Client: What is the target, and where is the site?

Consultant: It is a Bet v I/Major latex protein domain-containing protein from Lithospermum erythrorhizon. The site covers its C-terminal helix and a neighbouring short helix and loops. All structures and binding outcomes here come from computation, with nothing measured.

Client: The target sequence is: MAIIVQDLEFRSSISQSRWFSAHILDGDNLLPKIVPEIIKDVEILEGDGGPGTIKLIHFAEDNQLKNIKHRVDKLDEDSYEYSYSIIEGDALMDVLKVISCDIKIVPSAVDGGSIFKMSNKYHTKGDAQLKEEDINFGKEYTLAICKAIEAYL

The starting design, a 68-residue minibinder, is: DRRERLEALLSYYDEFEERYNYYKSNPSGSNNRFVQIYGKLLEVVLALIERMAEEIRRDDDDRRRRRR

Predicted complex (target, then binder):
């Protein structure tokens, strides 16, 4: 089994607590409103938002992806950390067992802002190979979502 | 800051438009997928540009009222 890691960061003038509250705590309601071109809605299948929660993310029509299923692995409001795993859906491309995603929001040294940090771990099945282009679109969507959150706040 | 954010969004739009046009002009199985992806990203960035431009207009209108 191989693990391919993709890291990304997004810096903004939005405070750590404001970003976490909007993106992580209220994201299920917020994201369909601010990026309806990407996310149609989020359905909670099980749980209350904390670890163990199962979410079904429905993507907007005319996307390559229809939906993905998330399992929340960690939600820590004191450290501004949120982790989840994509356990089902078209994003796994039949070649991935799971995608593990770790988010941490840290304070920026400049202007009271924050840095959104995300580490995505792509766990491949057997000897399957994953092309760079296959994981780059996920990063581009995440960054577009971050820009939308910044514009909203 | 709002104007700086708008300038960054315009630059992002130009970057995505360039990638969109490249993939659209060079069709293949993979590139057709990227046309769809960048098309959606252009829709998102355009919506953000329109929202930011409206906020700038409202701020300018508020300043004019306060000056008069």
């Amino acid at each position: 089994m191989a693990i391919i890691v993709q890291d990304l960061e997004f810096r903004s003038s939005i405070s750590q607590s404001r970003w976490f509250s909007a993106h992580i705590l209220d994201g299920d309601n917020l994201l369909p409103k601010i990026v309806p071109e990407i996310i149609k809605d989020v359905e909670i299948l099980e749980g209350d938002g904390g670890p163990g929660t199962i979410k079904l993310i429905h993507f907007a029509e005319d996307n390559q992806l229809k939906n993905i299923k998330h399992r929340v692995d960690k939600l820590d409001e004191d450290s501004y950390e949120y982790s989840y795993s994509i356990i089902e859906g078209d994003a796994l491309m039949d070649v991935l067992k799971v995608i593990s995603c770790d988010i941490k929001i840290v304070p920026s040294a400049v202007d009271g802002g924050s840095i959104f940090k995300m580490s995505n771990k792509y766990h491949t099945k057997g000897d399957a190979q994953l092309k760079e282009e296959d994981i780059n679109f996920g990063k581009e969507y995440t960054l577009a979502i971050c820009k939308a959150i910044e514009a909203y706040l | 800051d709002r104007r700086e954010r708008l300038e960054a969004l315009l630059s992002y739009y130009d970057e995505f438009e360039e990638r969109y046009n490249y993939y659209k002009s060079n069709p293949s199985g993979s590139n057709n997928r990227f046309v769809q992806i960048y098309g959606k990203l252009l829709e998102v960035v355009l919506a953000l540009i329109e929202r930011m431009a409206e906020e700038i207009r409202r701020d300018d209108d508020d300043r004019r009222r306060r000056r008069r």

Each trial edits the reference, meaning the best design so far. What does E55K do, in the binder's second helix?

Consultant: E55 has no contacts to assign, because the starting design lacks a reliable pose. The edit is predicted to strengthen binding and becomes the reference. K55 hydrogen-bonds to the backbone of target A151. Carbonyls at a helix's C-terminal end favor positive charge, which probably suits lysine better than glutamate.

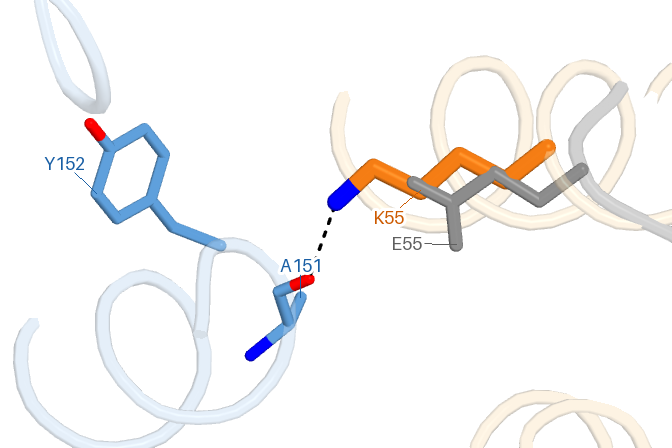
E55K near target A151 and Y152, with the old side chain gray, the new one orange and target residues blue. Only one of the repeated predictions is pictured each time, with dashes for its possible hydrogen bonds; the description keeps to bonds found in a majority of the models.

Client: What about Q36H, in the same helix?

Consultant: Q36 hydrogen-bonds to target Q64. Predicted binding is essentially unchanged, so the reference stays. H36 rests against target D62 and Q64 and bonds to the D62 backbone, apparently trading one polar contact for a comparable one.

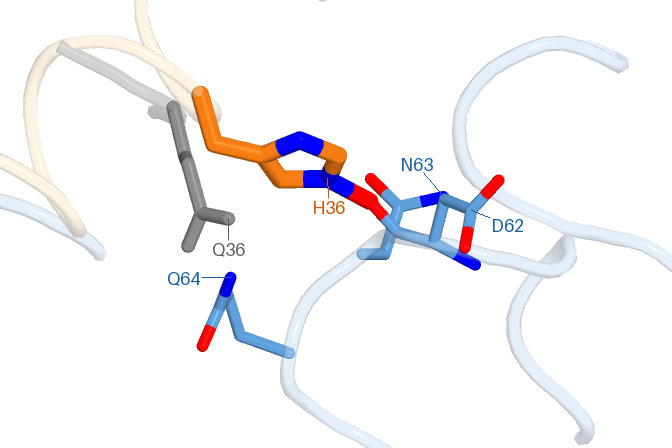
Q36H beside target D62, N63 and Q64.

Client: And Y38H/L41F?

Consultant: Both second-helix residues lie against target E140, and L41 also meets Y141. Predicted affinity falls, and the pair is dropped. The variant has no dependable pose. A smaller ring at 38 could lose packing, or a rigid ring at 41 could crowd the target, but this trial cannot separate them.

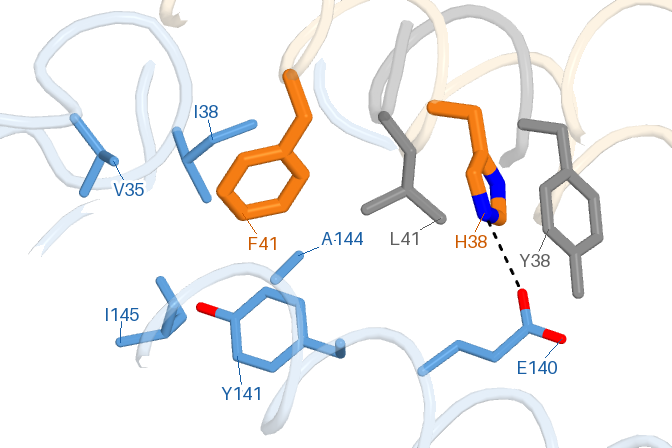
Y38H/L41F near target E140, Y141 and A144.

Client: Suppose the pair is R5V/L41F?

Consultant: R5, in the first helix, bonds to the backbone of target E150, while L41 sits on E140 and Y141. This pair is predicted to be harmful and is discarded, again with an uncertain pose. Phenylalanine is the shared suspect, though it is not tested alone.

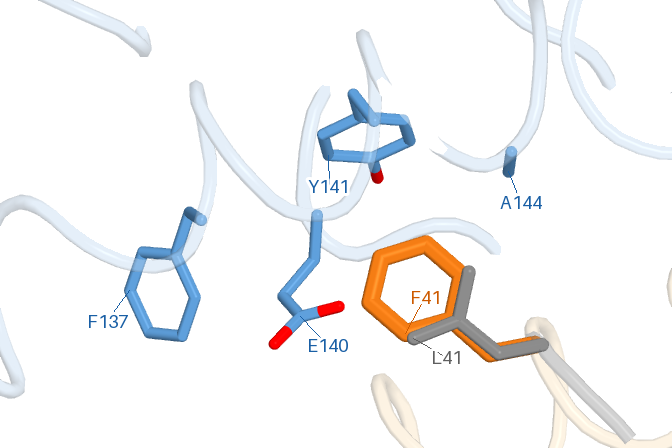
L41F among target F137, E140, Y141 and A144.

Client: How does V44W fare?

Consultant: V44, on the second helix, nestles against target loop residues E37 and I38. Predicted binding is weaker, so valine stays. The variant cannot be placed reliably, perhaps because tryptophan is too big for the space between that loop and the target's C-terminal helix.

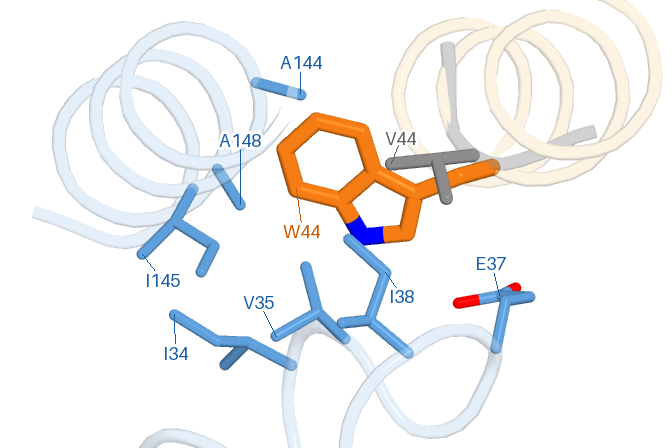
V44W overlaid near target V35, E37, I38 and A144.

Client: What happens with Y12L/L48A, one edit in each helix?

Consultant: Y12 lies along target L143, A144 and K147 and bonds to the A144 backbone. L48 covers target K147 and A148. Predicted binding is improved, and both edits are carried forward. L12 keeps only the L143 contact, and A48 just grazes K147, A148 and A151. Elsewhere, binder R5 swaps its backbone bond for a salt bridge to target E150, and binder F16 reaches E140. Smaller side chains may let the helices settle better, though neither edit can be credited from this trial.

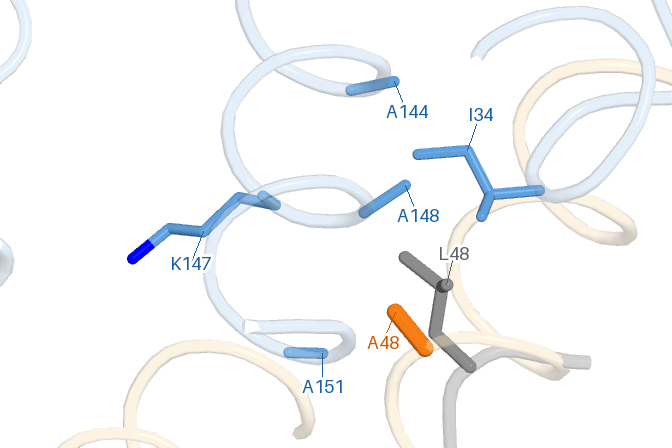
L48A facing target K147, A148 and A151.

Client: What of R5V alone?

Consultant: R5 now bonds to target S13, and both packs and pairs its charge with E150. Predicted affinity rises, giving a new reference. V5 retains only the packing on E150, so the contacts do not explain the gain. The result adds suspicion to L41F in the earlier pair, although the background differs.

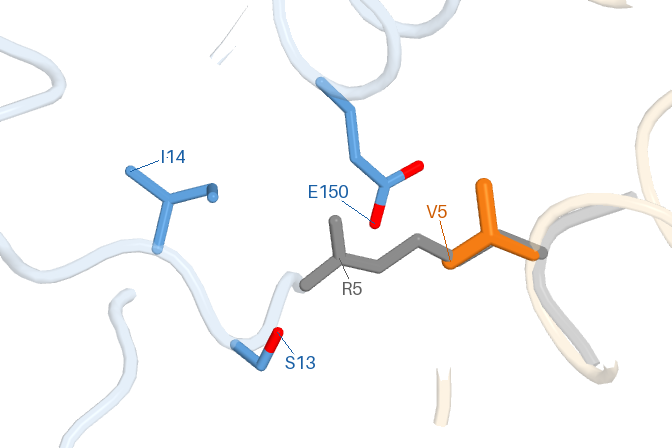
R5V near target S13, I14 and E150.

Client: And R33P/F34Y, near the start of the second helix?

Consultant: R33 touches target Q64, and F34 leans on F137. The pair is predicted to be harmless but brings no clear gain, so it is not kept. P33 still meets Q64, while Y34 rests on target E133 and bonds to D134. Helices often tolerate proline in their first turn, and the new polar contact may offset the lost aromatic one.

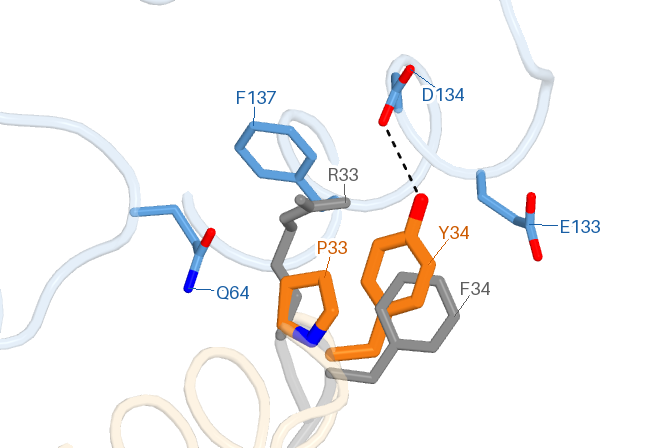
R33P/F34Y near target Q64, E133, D134 and F137.

Client: What does the reversion L12Y do?

Consultant: L12 touches only target L143. Predicted binding is reduced, and leucine remains. Tyrosine recovers its packing on A144 and K147 and its backbone bond, so more contacts need not mean a better fit. Leucine earns some credit for the earlier paired gain, possibly because it is less bulky.

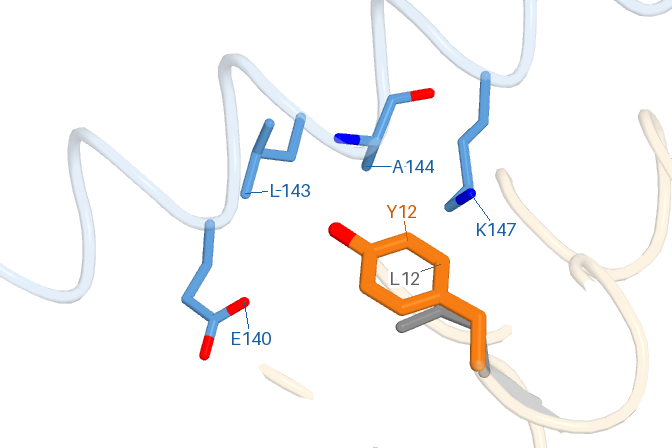
L12Y beside target L143, A144 and K147.

Client: How about A48Q?

Consultant: A48 only brushes target K147, A148 and A151. Predicted affinity falls sharply, so alanine stays. No trustworthy pose remains. Since the larger leucine does allow a pose in earlier designs, the trouble is probably a polar amide in an alanine-lined patch, more than size alone.

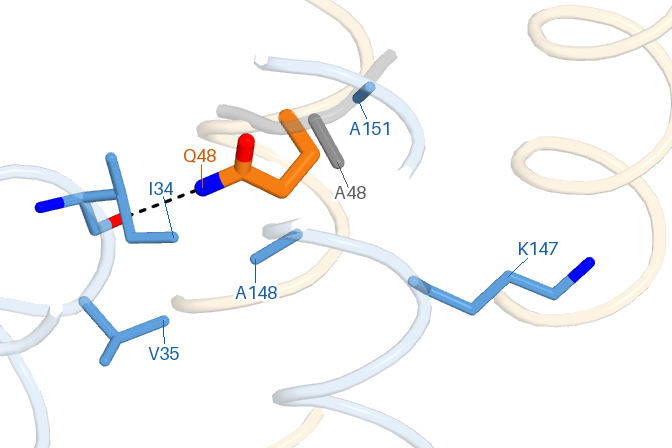
A48Q near target K147, A148 and A151.

Client: What does F16D do in the first helix?

Consultant: F16 lies against target E140. The edit is predicted to weaken binding and is rejected. The binder adopts a different pose, with D16 close to E140. Losing the ring and bringing two negative charges together are both plausible costs.

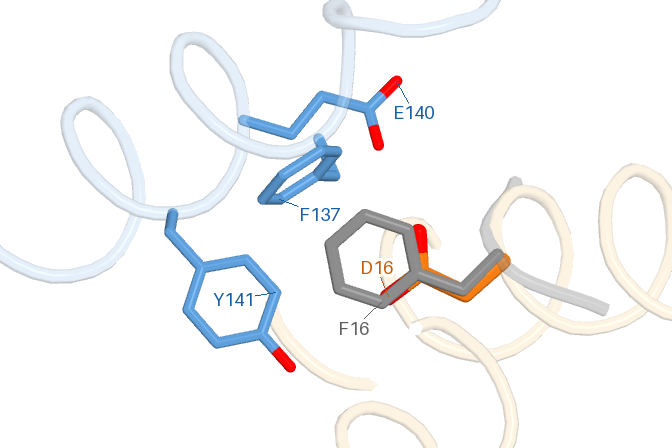
F16D overlaid near target F137, E140 and Y141.

Client: And K55F?

Consultant: K55 bonds to the backbones of target A151 and Y152. Predicted binding is much weaker, so lysine is retained. The pose becomes unreliable, as it is with glutamate here. Neither replacement can donate a side-chain hydrogen bond, suggesting that lysine anchors the binder at this helix end.

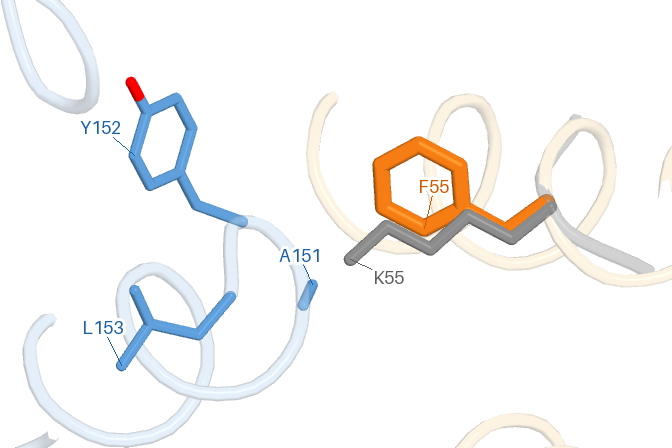
K55F overlaid near target A151, Y152 and L153.

Client: What is the effect of Y38W?

Consultant: Y38 packs against target F137 and E140 and hydrogen-bonds to E140. Predicted binding is greatly reduced, and tyrosine stays. The binder shifts to another pose, where W38 touches only F137. Tyrosine's shape and hydroxyl seem suited to engaging both the aromatic and the acidic residue.

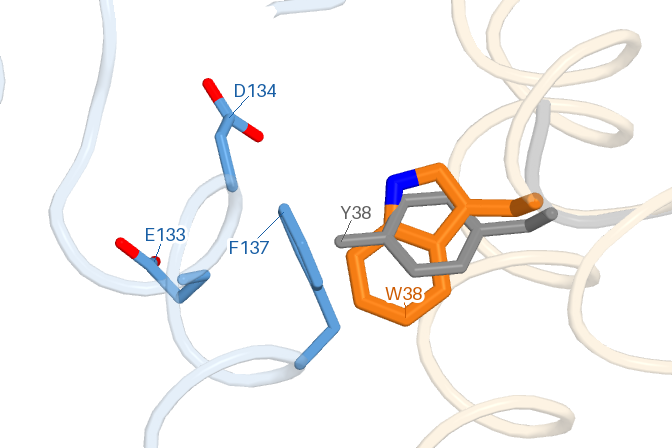
Y38W overlaid near target E133, D134 and F137.

Client: What about L41R?

Consultant: L41 sits against target E140 and Y141. The edit is predicted to be very harmful and is discarded. There is no credible pose to inspect. Despite the nearby glutamate, this spot probably needs hydrophobic packing, and burying arginine's charge would be costly.

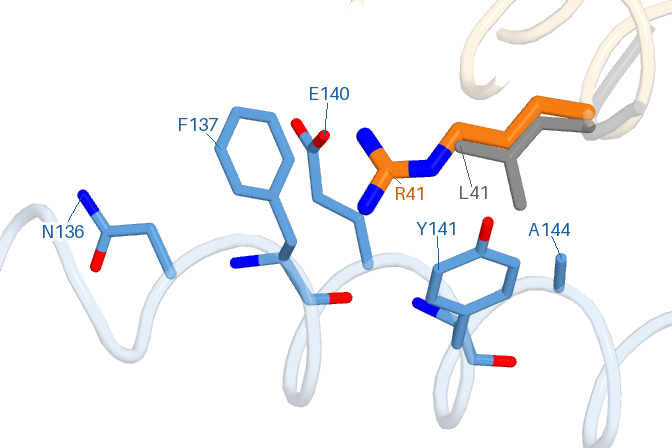
L41R overlaid near target F137, E140 and Y141.

Client: And Q36H/L41M?

Consultant: Q36 bonds to target Q64 and the D62 backbone, while L41 still meets E140 and Y141. Predicted binding is stronger, and both edits enter the reference. H36 lies against target N63 and Q64, and M41 against F137 and Y141. Binder K40 also gains a salt bridge to target D62, though a few contacts elsewhere disappear. Flexible, nonpolar methionine may fit the aromatic residues better than leucine. Q36H alone makes little difference in an earlier design, which points toward L41M without isolating it.

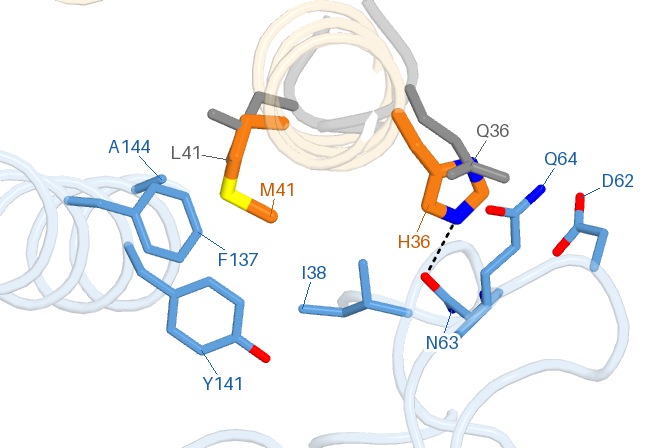
Q36H/L41M near target D62, N63, Q64, F137 and Y141.

Client: How does I37G fare, in the second helix?

Consultant: I37 presses on target F137. The edit is predicted to be helpful and is carried forward. G37 makes only glancing contact with F137 and Y141, but other binder residues gain packing: L12 on target L143, R33 on F137 and Y38 on E140. Glycine usually destabilizes helices, yet removing the branched side chain may let its neighbours seat better.

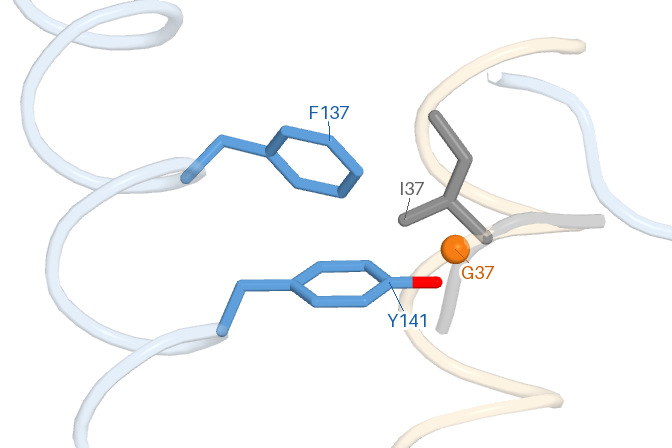
I37G facing target F137 and Y141.

Client: What does F16H do?

Consultant: F16 now spans target E140 and A144. Predicted affinity falls, so phenylalanine stays. H16 scarcely reaches A144, and binder L12, R33 and M41 each lose a contact. Together with the aspartate result, this suggests the position needs a sizeable nonpolar face.

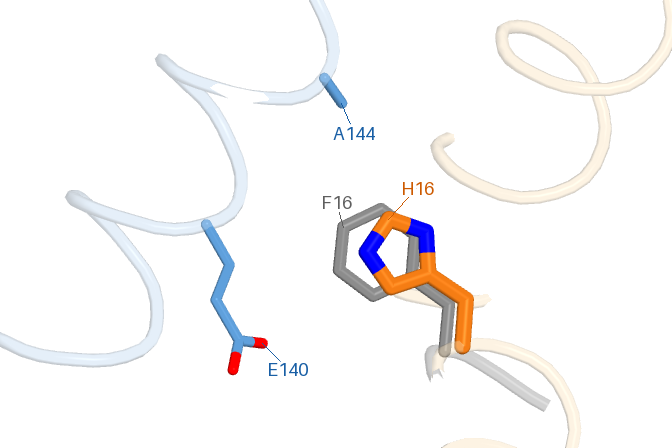
F16H beside target E140 and A144.

Client: Which design is best overall?

Consultant: The one carrying R5V/Y12L/Q36H/I37G/L41M/L48A/E55K. Its predicted binding is far stronger than the starting design's, and its modelled interface is confident.

Its sequence is: DRREVLEALLSLYDEFEERYNYYKSNPSGSNNRFVHGYGKMLEVVLAAIERMAEKIRRDDDDRRRRRR

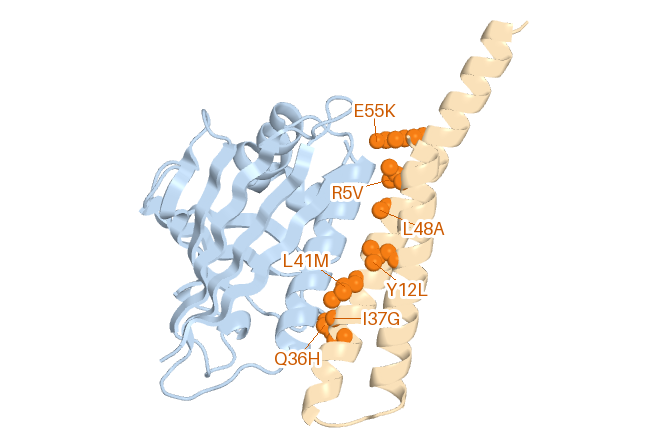
The final complex, with the target pale blue, the binder pale orange and side chains that differ from the start as orange spheres.

Client: So what does this target want from a binder?

Consultant: The predictions favor well-fitted nonpolar packing along its C-terminal helix. On the binder's first helix, that means valine at 5 against target E150, leucine at 12 against L143 and K147, and phenylalanine at 16 over E140 and A144. On the second, it means tyrosine at 38 engaging target F137 and E140, a flexible hydrophobe at 41 by F137 and Y141, and compact valine at 44. Glycine at 37 leaves room, and alanine suits 48.

Polar contacts surround this core. Lysine at 55, bonding to the backbones of target A151 and Y152, has the clearest support. Binder R19, R33 and K40 form modelled salt bridges to target E140, D134 and D62 respectively, though their individual value is untested. Position 36 accepts glutamine or histidine.

The predictions argue against tyrosine at 12, aspartate or histidine at 16, tryptophan at 38 or 44, arginine and probably phenylalanine at 41, glutamine at 48, and glutamate or phenylalanine at 55.